# Refining a minibinder against glycine cleavage system protein H

The starting design is a helical minibinder of 93 residues: SLEEKLEKALKQEGKKEKENPKELFKQFIRLMKFLVMKRDKLKDKSEEDLKKMAEENGLDFEYFKVTVELVLKKSKEEAEEEIKKYEEELAQQ

Its target is glycine cleavage system protein H from Hydrogenophilus: MQTTNAIADDRIYLPTHQWLQPEGEGLWRMGITPFAAEQLGDVVFVELPDREVRVNEDETLFVVESVKTASDVPAPVDLEVLDVNRALHDHPEWLNEAPLHHWIVLFRAEKPIDPEKCLTAETYAQRIAAER

Folding the sequences together gives this model.
Amino acid sequence: MQTTNAIADDRIYLPTHQWLQPEGEGLWRMGITPFAAEQLGDVVFVELPDREVRVNEDETLFVVESVKTASDVPAPVDLEVLDVNRALHDHPEWLNEAPLHHWIVLFRAEKPIDPEKCLTAETYAQRIAAER
Amino acid sequence: SLEEKLEKALKQEGKKEKENPKELFKQFIRLMKFLVMKRDKLKDKSEEDLKKMAEENGLDFEYFKVTVELVLKKSKEEAEEEIKKYEEELAQQ
Repeated sequence: MQTTNAIADDRIYLPTHQWLQPEGEGLWRMGITPFAAEQLGDVVFVELPDREVRVNEDETLFVVESVKTASDVPAPVDLEVLDVNRALHDHPEWLNEAPLHHWIVLFRAEKPIDPEKCLTAETYAQRIAAER
Repeated sequence: SLEEKLEKALKQEGKKEKENPKELFKQFIRLMKFLVMKRDKLKDKSEEDLKKMAEENGLDFEYFKVTVELVLKKSKEEAEEEIKKYEEELAQQ
């Protein structure tokens, strides 16, 4: 049983290794996947955006710094940041321990997210299995 | 001395990756942050455990080990203050 790499089926996934959980009315919670956390290594800092900031598609939405590297996470769509998980300033290691449990940004999408970016849990699992 | 050991280990780490000094300094700051976060758990780690930790993060073992020694020599608050100072130095480059 692959308990450490379990992928929740209540959300969609992006090819860039984030998950998106819908909150209704164009609202989404975003976090990183267990695969992303594994590839980053030990997370030491999360650079969060300010609330009420607008970010264009593909521009940097937040940055995750690990011992190995810094990873810029792009906005999946033109969006407005509504809230950020500030606990991650004090506990960045939670992204390694339980990445599916800890959202990073809550945002309002200004348009539907490109369906070609939206992967089911099953499709995402197949994709990361092929990358290993 | 510990400072001399660190200087040698950093030089070795830089050659391994062929990175410029600024990128090596950024990596060092990230490593310091990590070790401060894990400070209480580091005190009882065996040399084998430290070697595994270094490998998991793609780091030279002597560099990692010397940096652990540096962090453990200080209080948590002292190490955090040094990190802040390093970040200020980086911002001036």

All structures and binding changes here are computed predictions, not laboratory measurements.

The binder rests mainly on its second helix. There, R30 lies against target V44 and T69 and hydrogen-bonds to the backbone of target S66, V67 and K68. Binder K33 touches target V44 and forms a salt bridge with target E65. Binder F34 covers target D42, V44 and V67, while binder M37 meets target V44, P92 and E93. From helix 3, binder N57 hydrogen-bonds to target D42 and touches target V67.

Each round makes replacements in the incumbent, the best binder so far.

## Round 1

Q: True or false: R30A, K33Y and F34Y together weaken predicted binding.

A: True, it becomes weaker. No reliable pose emerges, so explanations rest on the old contacts. Alanine cannot reproduce arginine's hydrogen bonds to the target backbone, and tyrosine cannot form a salt bridge with target E65. Either loss could matter.

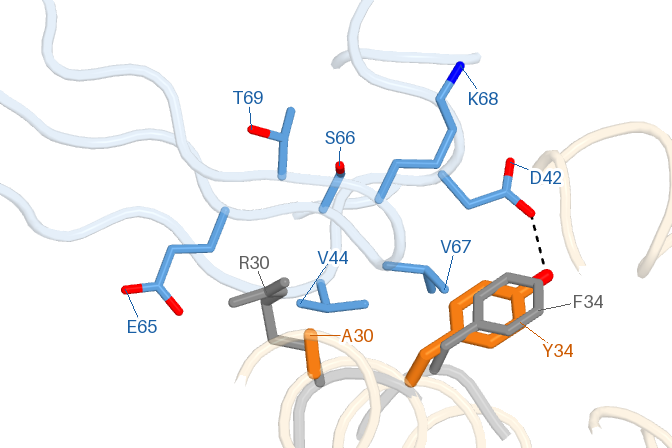
R30A and F34Y near target D42, V44 and V67, with old side chains gray, new ones orange and target residues blue. In every panel, a dashed line is a polar contact in that particular model; only those that persist from model to model count as bonds in the text.

## Round 2

Q: Is the R30Q, L31I, F34Y variant expected to keep, gain or lose binding?

A: It is likely to lose binding, and its placement is uncertain. Binder L31 only grazes target V67, so suspicion falls more on the shorter, neutral glutamine at position 30 or the added hydroxyl at 34.

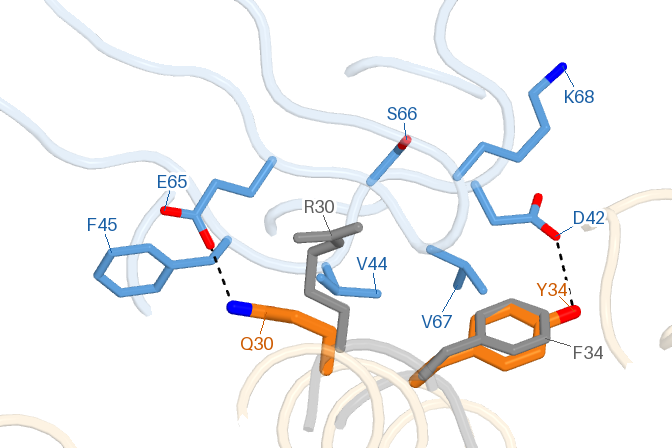
R30Q and F34Y near target D42, V44, S66 and V67.

## Round 3

Q: Does the R30L, F34Y, N57D variant bind less or more avidly than the incumbent?

A: Less avidly, by prediction, with no dependable pose. Leucine's side chain cannot donate hydrogen bonds, and aspartate brings negative charge toward target D42. Every replacement of binder R30 has come with F34Y, so their effects cannot be separated.

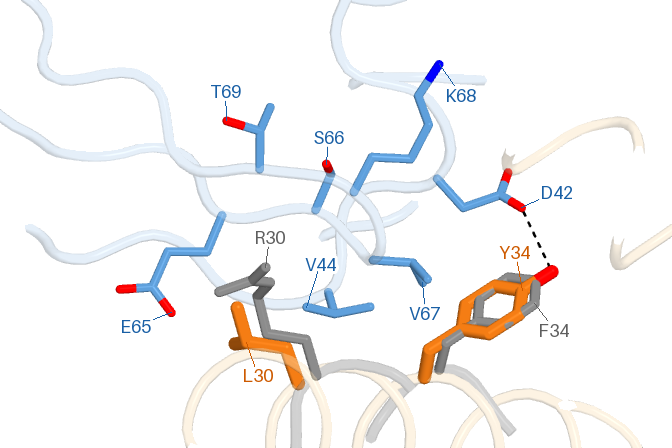
R30L and F34Y near target D42, V44, V67 and T69.

## Round 4

Q: How should the M37K, N57Y variant rank against the incumbent?

A: Below it in predicted binding. The pose is unresolved, but lysine may bring an unwelcome charge to target V44 and P92, and tyrosine may be too large to preserve asparagine's hydrogen bond with target D42.

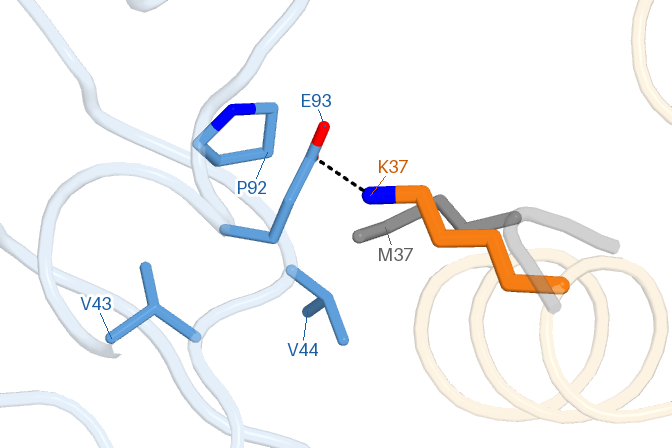
M37K near target V44, P92 and E93.

## Round 5

Q: True or false: E56K with N57D weakens predicted binding.

A: False, it becomes far stronger, and this variant is the new incumbent. On helix 3, binder E56 only brushes target K68, whereas K56 lies against target D42 and forms a salt bridge with it. Binder D57 still touches target V67 and hydrogen-bonds to the backbone of target D42, despite their like charges. Binder L31 also settles against target V67. The lysine plausibly offsets repulsion between the aspartates, though neither replacement is tested alone.

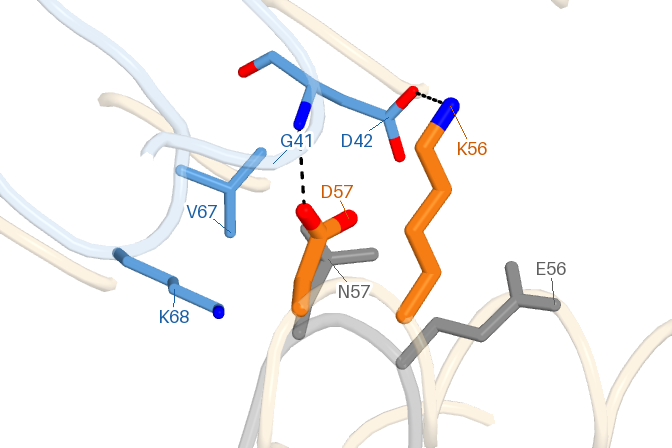
N57D and E56K near target G41, D42, V67 and K68.

## Round 6

Q: Should the D57Y, L59F variant keep, gain or lose binding?

A: It is predicted to lose heavily, and cannot be placed reliably. Binder D57 and the loop residue L59 both touch target V67 in the incumbent. Two aromatic rings may crowd that spot while sacrificing the aspartate's hydrogen bond.

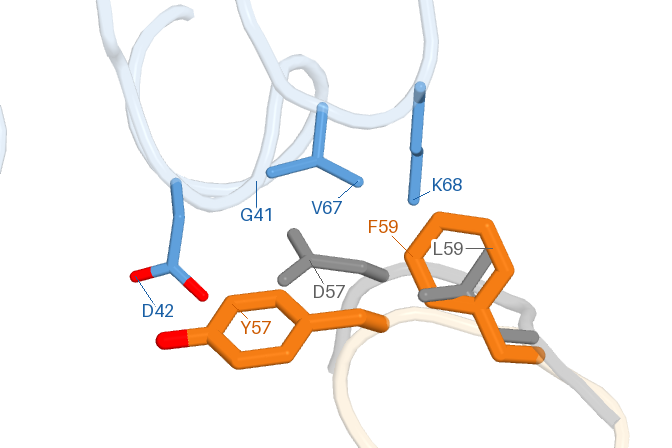
D57Y and L59F laid onto the incumbent's pose, near target D42, V67 and K68.

## Round 7

Q: With F34K and M53F, is binding less or more avid?

A: Far less avid, the prediction says, and no convincing pose appears. Lysine replaces a ring covering target V44 and V67, probably a poor setting for a charge. Binder M53 has no stable target contact, but replacing it could disturb helix 3.

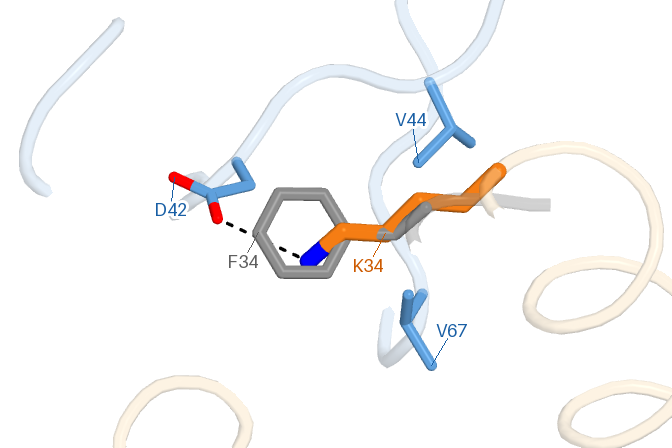
F34K near target D42, V44 and V67.

## Round 8

Q: Where does the L31I, F34V, D57G variant rank against the incumbent?

A: Far below it in computed binding, with an uncertain pose. Valine may not span target D42, V44 and V67 as phenylalanine does, and glycine removes a hydrogen-bonding side chain. All three new residues also tend to favor helices less than those they replace.

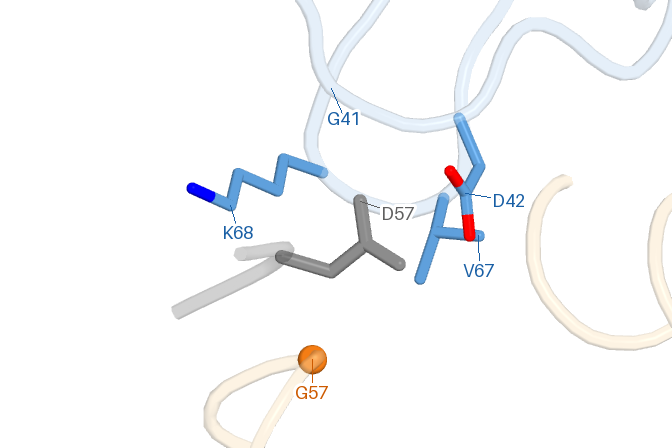
D57G near target G41, D42, V67 and K68.

## Round 9

Q: True or false: Q27E with L59S weakens predicted binding.

A: True, by a wide margin, and the variant has no clear placement. In the incumbent, binder Q27 skims target V67 and binder L59 rests against it. A new charge and a small polar serine may both suit that hydrophobic side chain poorly.

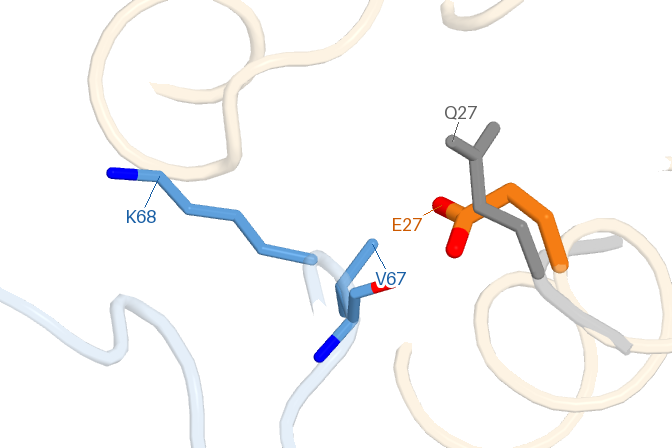
Q27E laid onto the incumbent's pose, near target V67 and K68.

## Round 10

Q: Is the K56E, T67F variant likely to keep, gain or lose binding?

A: A large loss is expected. No trustworthy pose is available, but the charge reversal would turn attraction to target D42 into repulsion. Binder T67, on helix 4, makes no lasting target contact, so phenylalanine there might act through the fold.

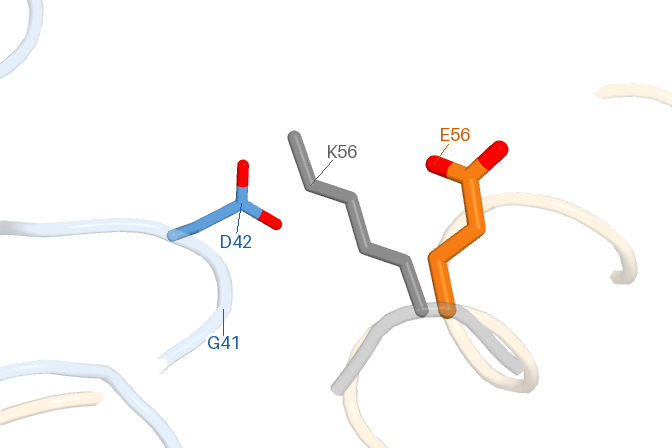
K56E near target G41 and D42.

## Round 11

Q: Does the F34L, G58E variant bind less or more avidly than the incumbent?

A: More avidly, as modelled, and both replacements carry forward. Leucine retains phenylalanine's contacts with target D42, V44 and V67. In the binder's loop, G58 hardly reaches target K68, whereas E58 lies against it and forms a salt bridge. Binder R30 gains packing against target V67 but loses its hydrogen bond to the target K68 backbone, and binder L31 eases off target V67. The new charge pair is a plausible cause, though leucine may contribute.

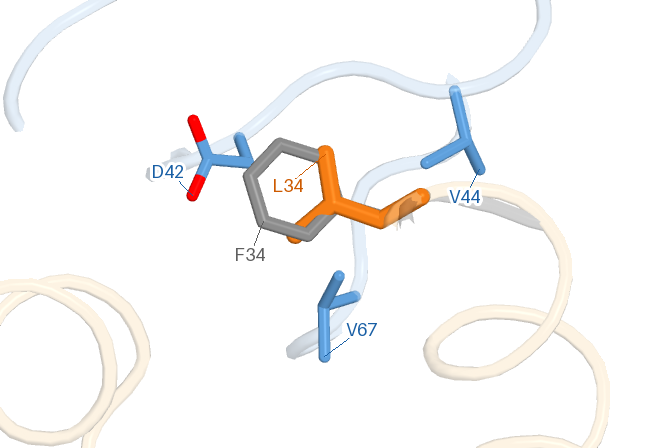
F34L near target D42, V44 and V67.

## Round 12

Q: How should the L31Y, K33R, E58D variant rank against the incumbent?

A: Far below it in predicted binding, without a settled pose. Binder L31 and K33 now only graze target V67 and V44, respectively. Larger residues may fit badly there, or the shorter aspartate may struggle to reach target K68.

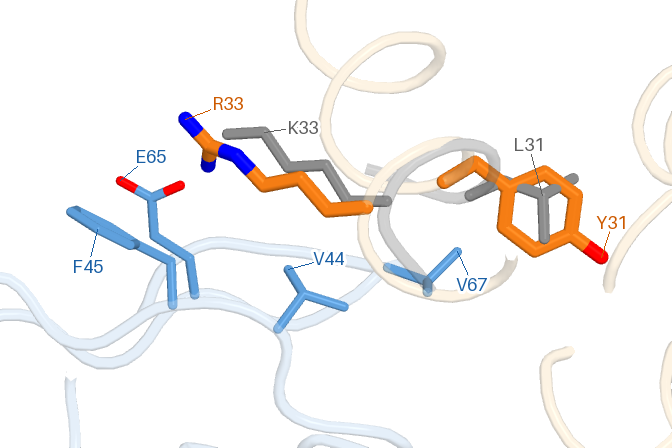
K33R and L31Y near target V44, F45, E65 and V67.

## Round 13

Q: True or false: L34W with D57F weakens predicted binding.

A: True, it becomes much weaker. Binder W34 keeps leucine's contacts and adds a hydrogen bond to target D42, while binder K33 regains its salt bridge with target E65. However, binder F57 touches only target V67, giving up aspartate's hold on target D42. Binder R30, M37 and K56 also lose packing against target V44, E93 and G41, respectively. The large rings may shift the interface, costing more than the new bonds repay.

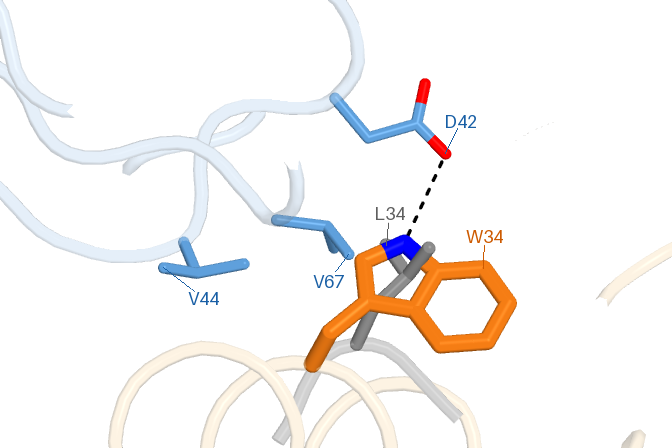
L34W near target D42, V44 and V67.

## Round 14

Q: Should the R39Y, L50Y, T67V variant keep, gain or lose binding?

A: It is predicted to gain binding and becomes the incumbent. These positions, on binder helices 2, 3 and 4, make no persistent target contact before or after, so the contacts do not explain the gain.

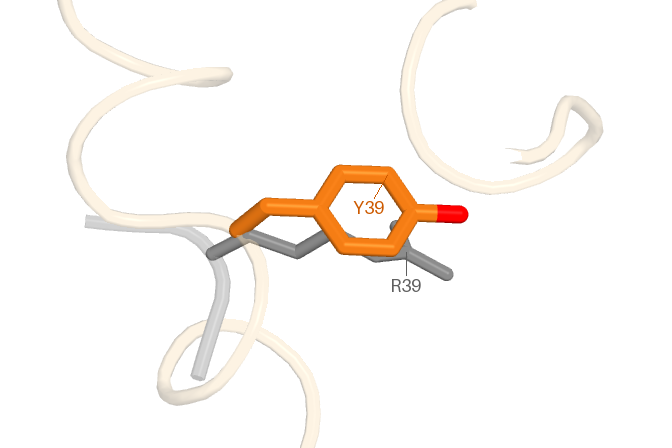
R39Y, with no target residue close enough to be drawn.

## Round 15

Q: With E17Q and F61Y, is binding less or more avid?

A: About equally avid, by prediction, so the incumbent stays. Binder position 17 is in a loop and 61 is on helix 4. Neither engages the target steadily in either form, which is consistent with these conservative replacements changing little.

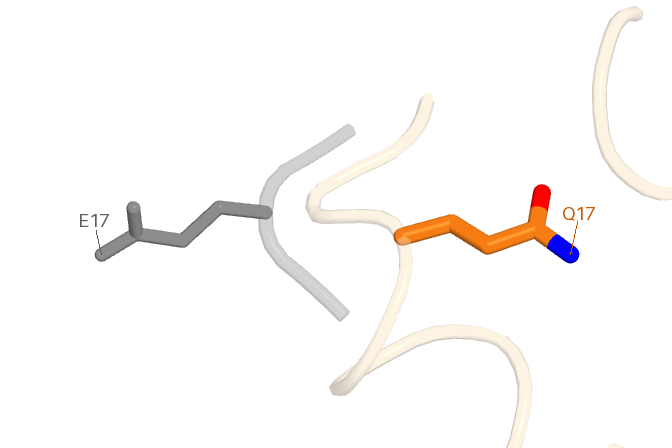
E17Q, with the old binder laid onto the new pose and no target residue near enough to show.

## Round 16

Q: Where does the Q27S, K56E variant rank against the incumbent?

A: Far below it in computed binding. Binder Q27 by now rests against target V67, which serine scarcely reaches. At binder position 56, the salt bridge with target D42 gives way to neighboring negative charges. Binder R30 also loses its hydrogen bond to the target V67 backbone. Repulsion would fit round 10 too, although serine may share the blame here.

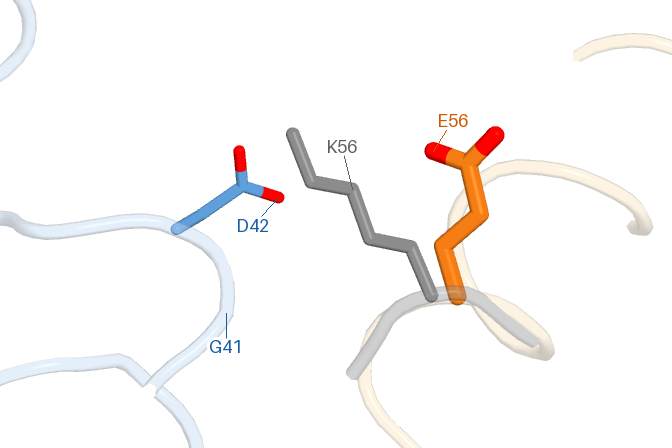
K56E beside target G41 and D42.

## Round 17

Q: True or false: L34V, K56E and L59A together weaken predicted binding.

A: True, it falls sharply, and no reliable pose remains. The charge reversal again removes a salt bridge partner for target D42, while two shortened hydrophobic side chains probably leave target V67 less well covered.

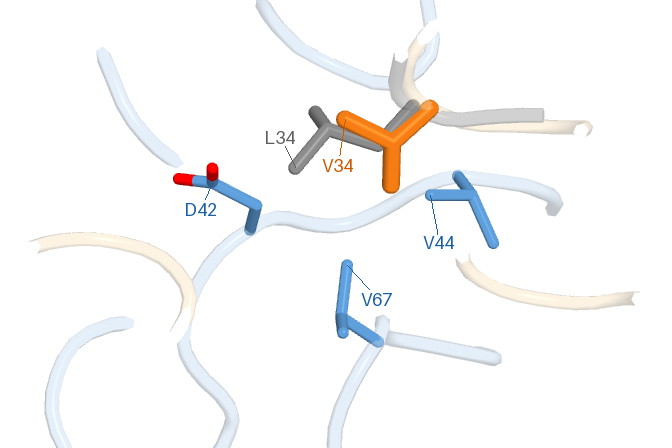
L34V near target D42, V44 and V67.

## What this target wants

The best design comes from round 14: SLEEKLEKALKQEGKKEKENPKELFKQFIRLMKLLVMKYDKLKDKSEEDYKKMAEKDELDFEYFKVVVELVLKKSKEEAEEEIKKYEEELAQQ

It carries F34L, R39Y, L50Y, E56K, N57D, G58E and T67V. Its predicted binding is far better than the starting design's, and its interface is modelled with confidence.

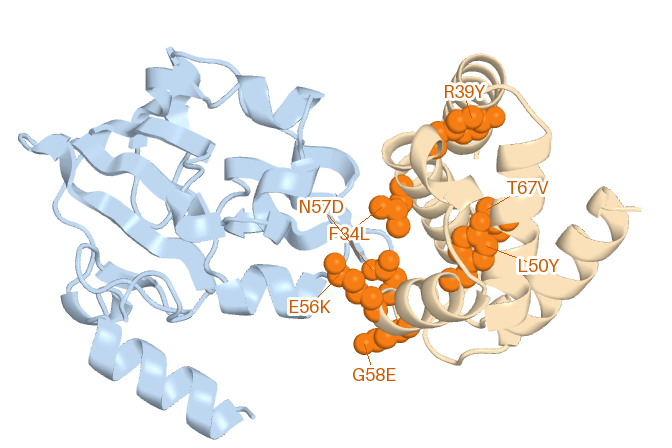
The final complex, with the target pale blue, the binder pale orange and side chains that differ from the start as orange spheres.

The predictions favor hydrophobic cover for target V44 and V67. Binder L34 spans both, M37 meets target V44 and P92, and binder L59 joins the polar Q27 against target V67. They also favor keeping arginine at binder position 30, where it hydrogen-bonds to the backbone of target S66, V67 and K68.

Around this patch, the preferred design pairs binder K56 with target D42 and binder E58 with target K68. A small polar residue at binder position 57, here aspartate, holds the backbone of target D42.

Because replacements always come in groups, individual preferences remain inferences. Within that limit, the predictions favor avoiding glutamate at binder position 56, aromatic rings or glycine at 57, lysine, valine, tyrosine or tryptophan at 34, and the loss of binder R30 or L59.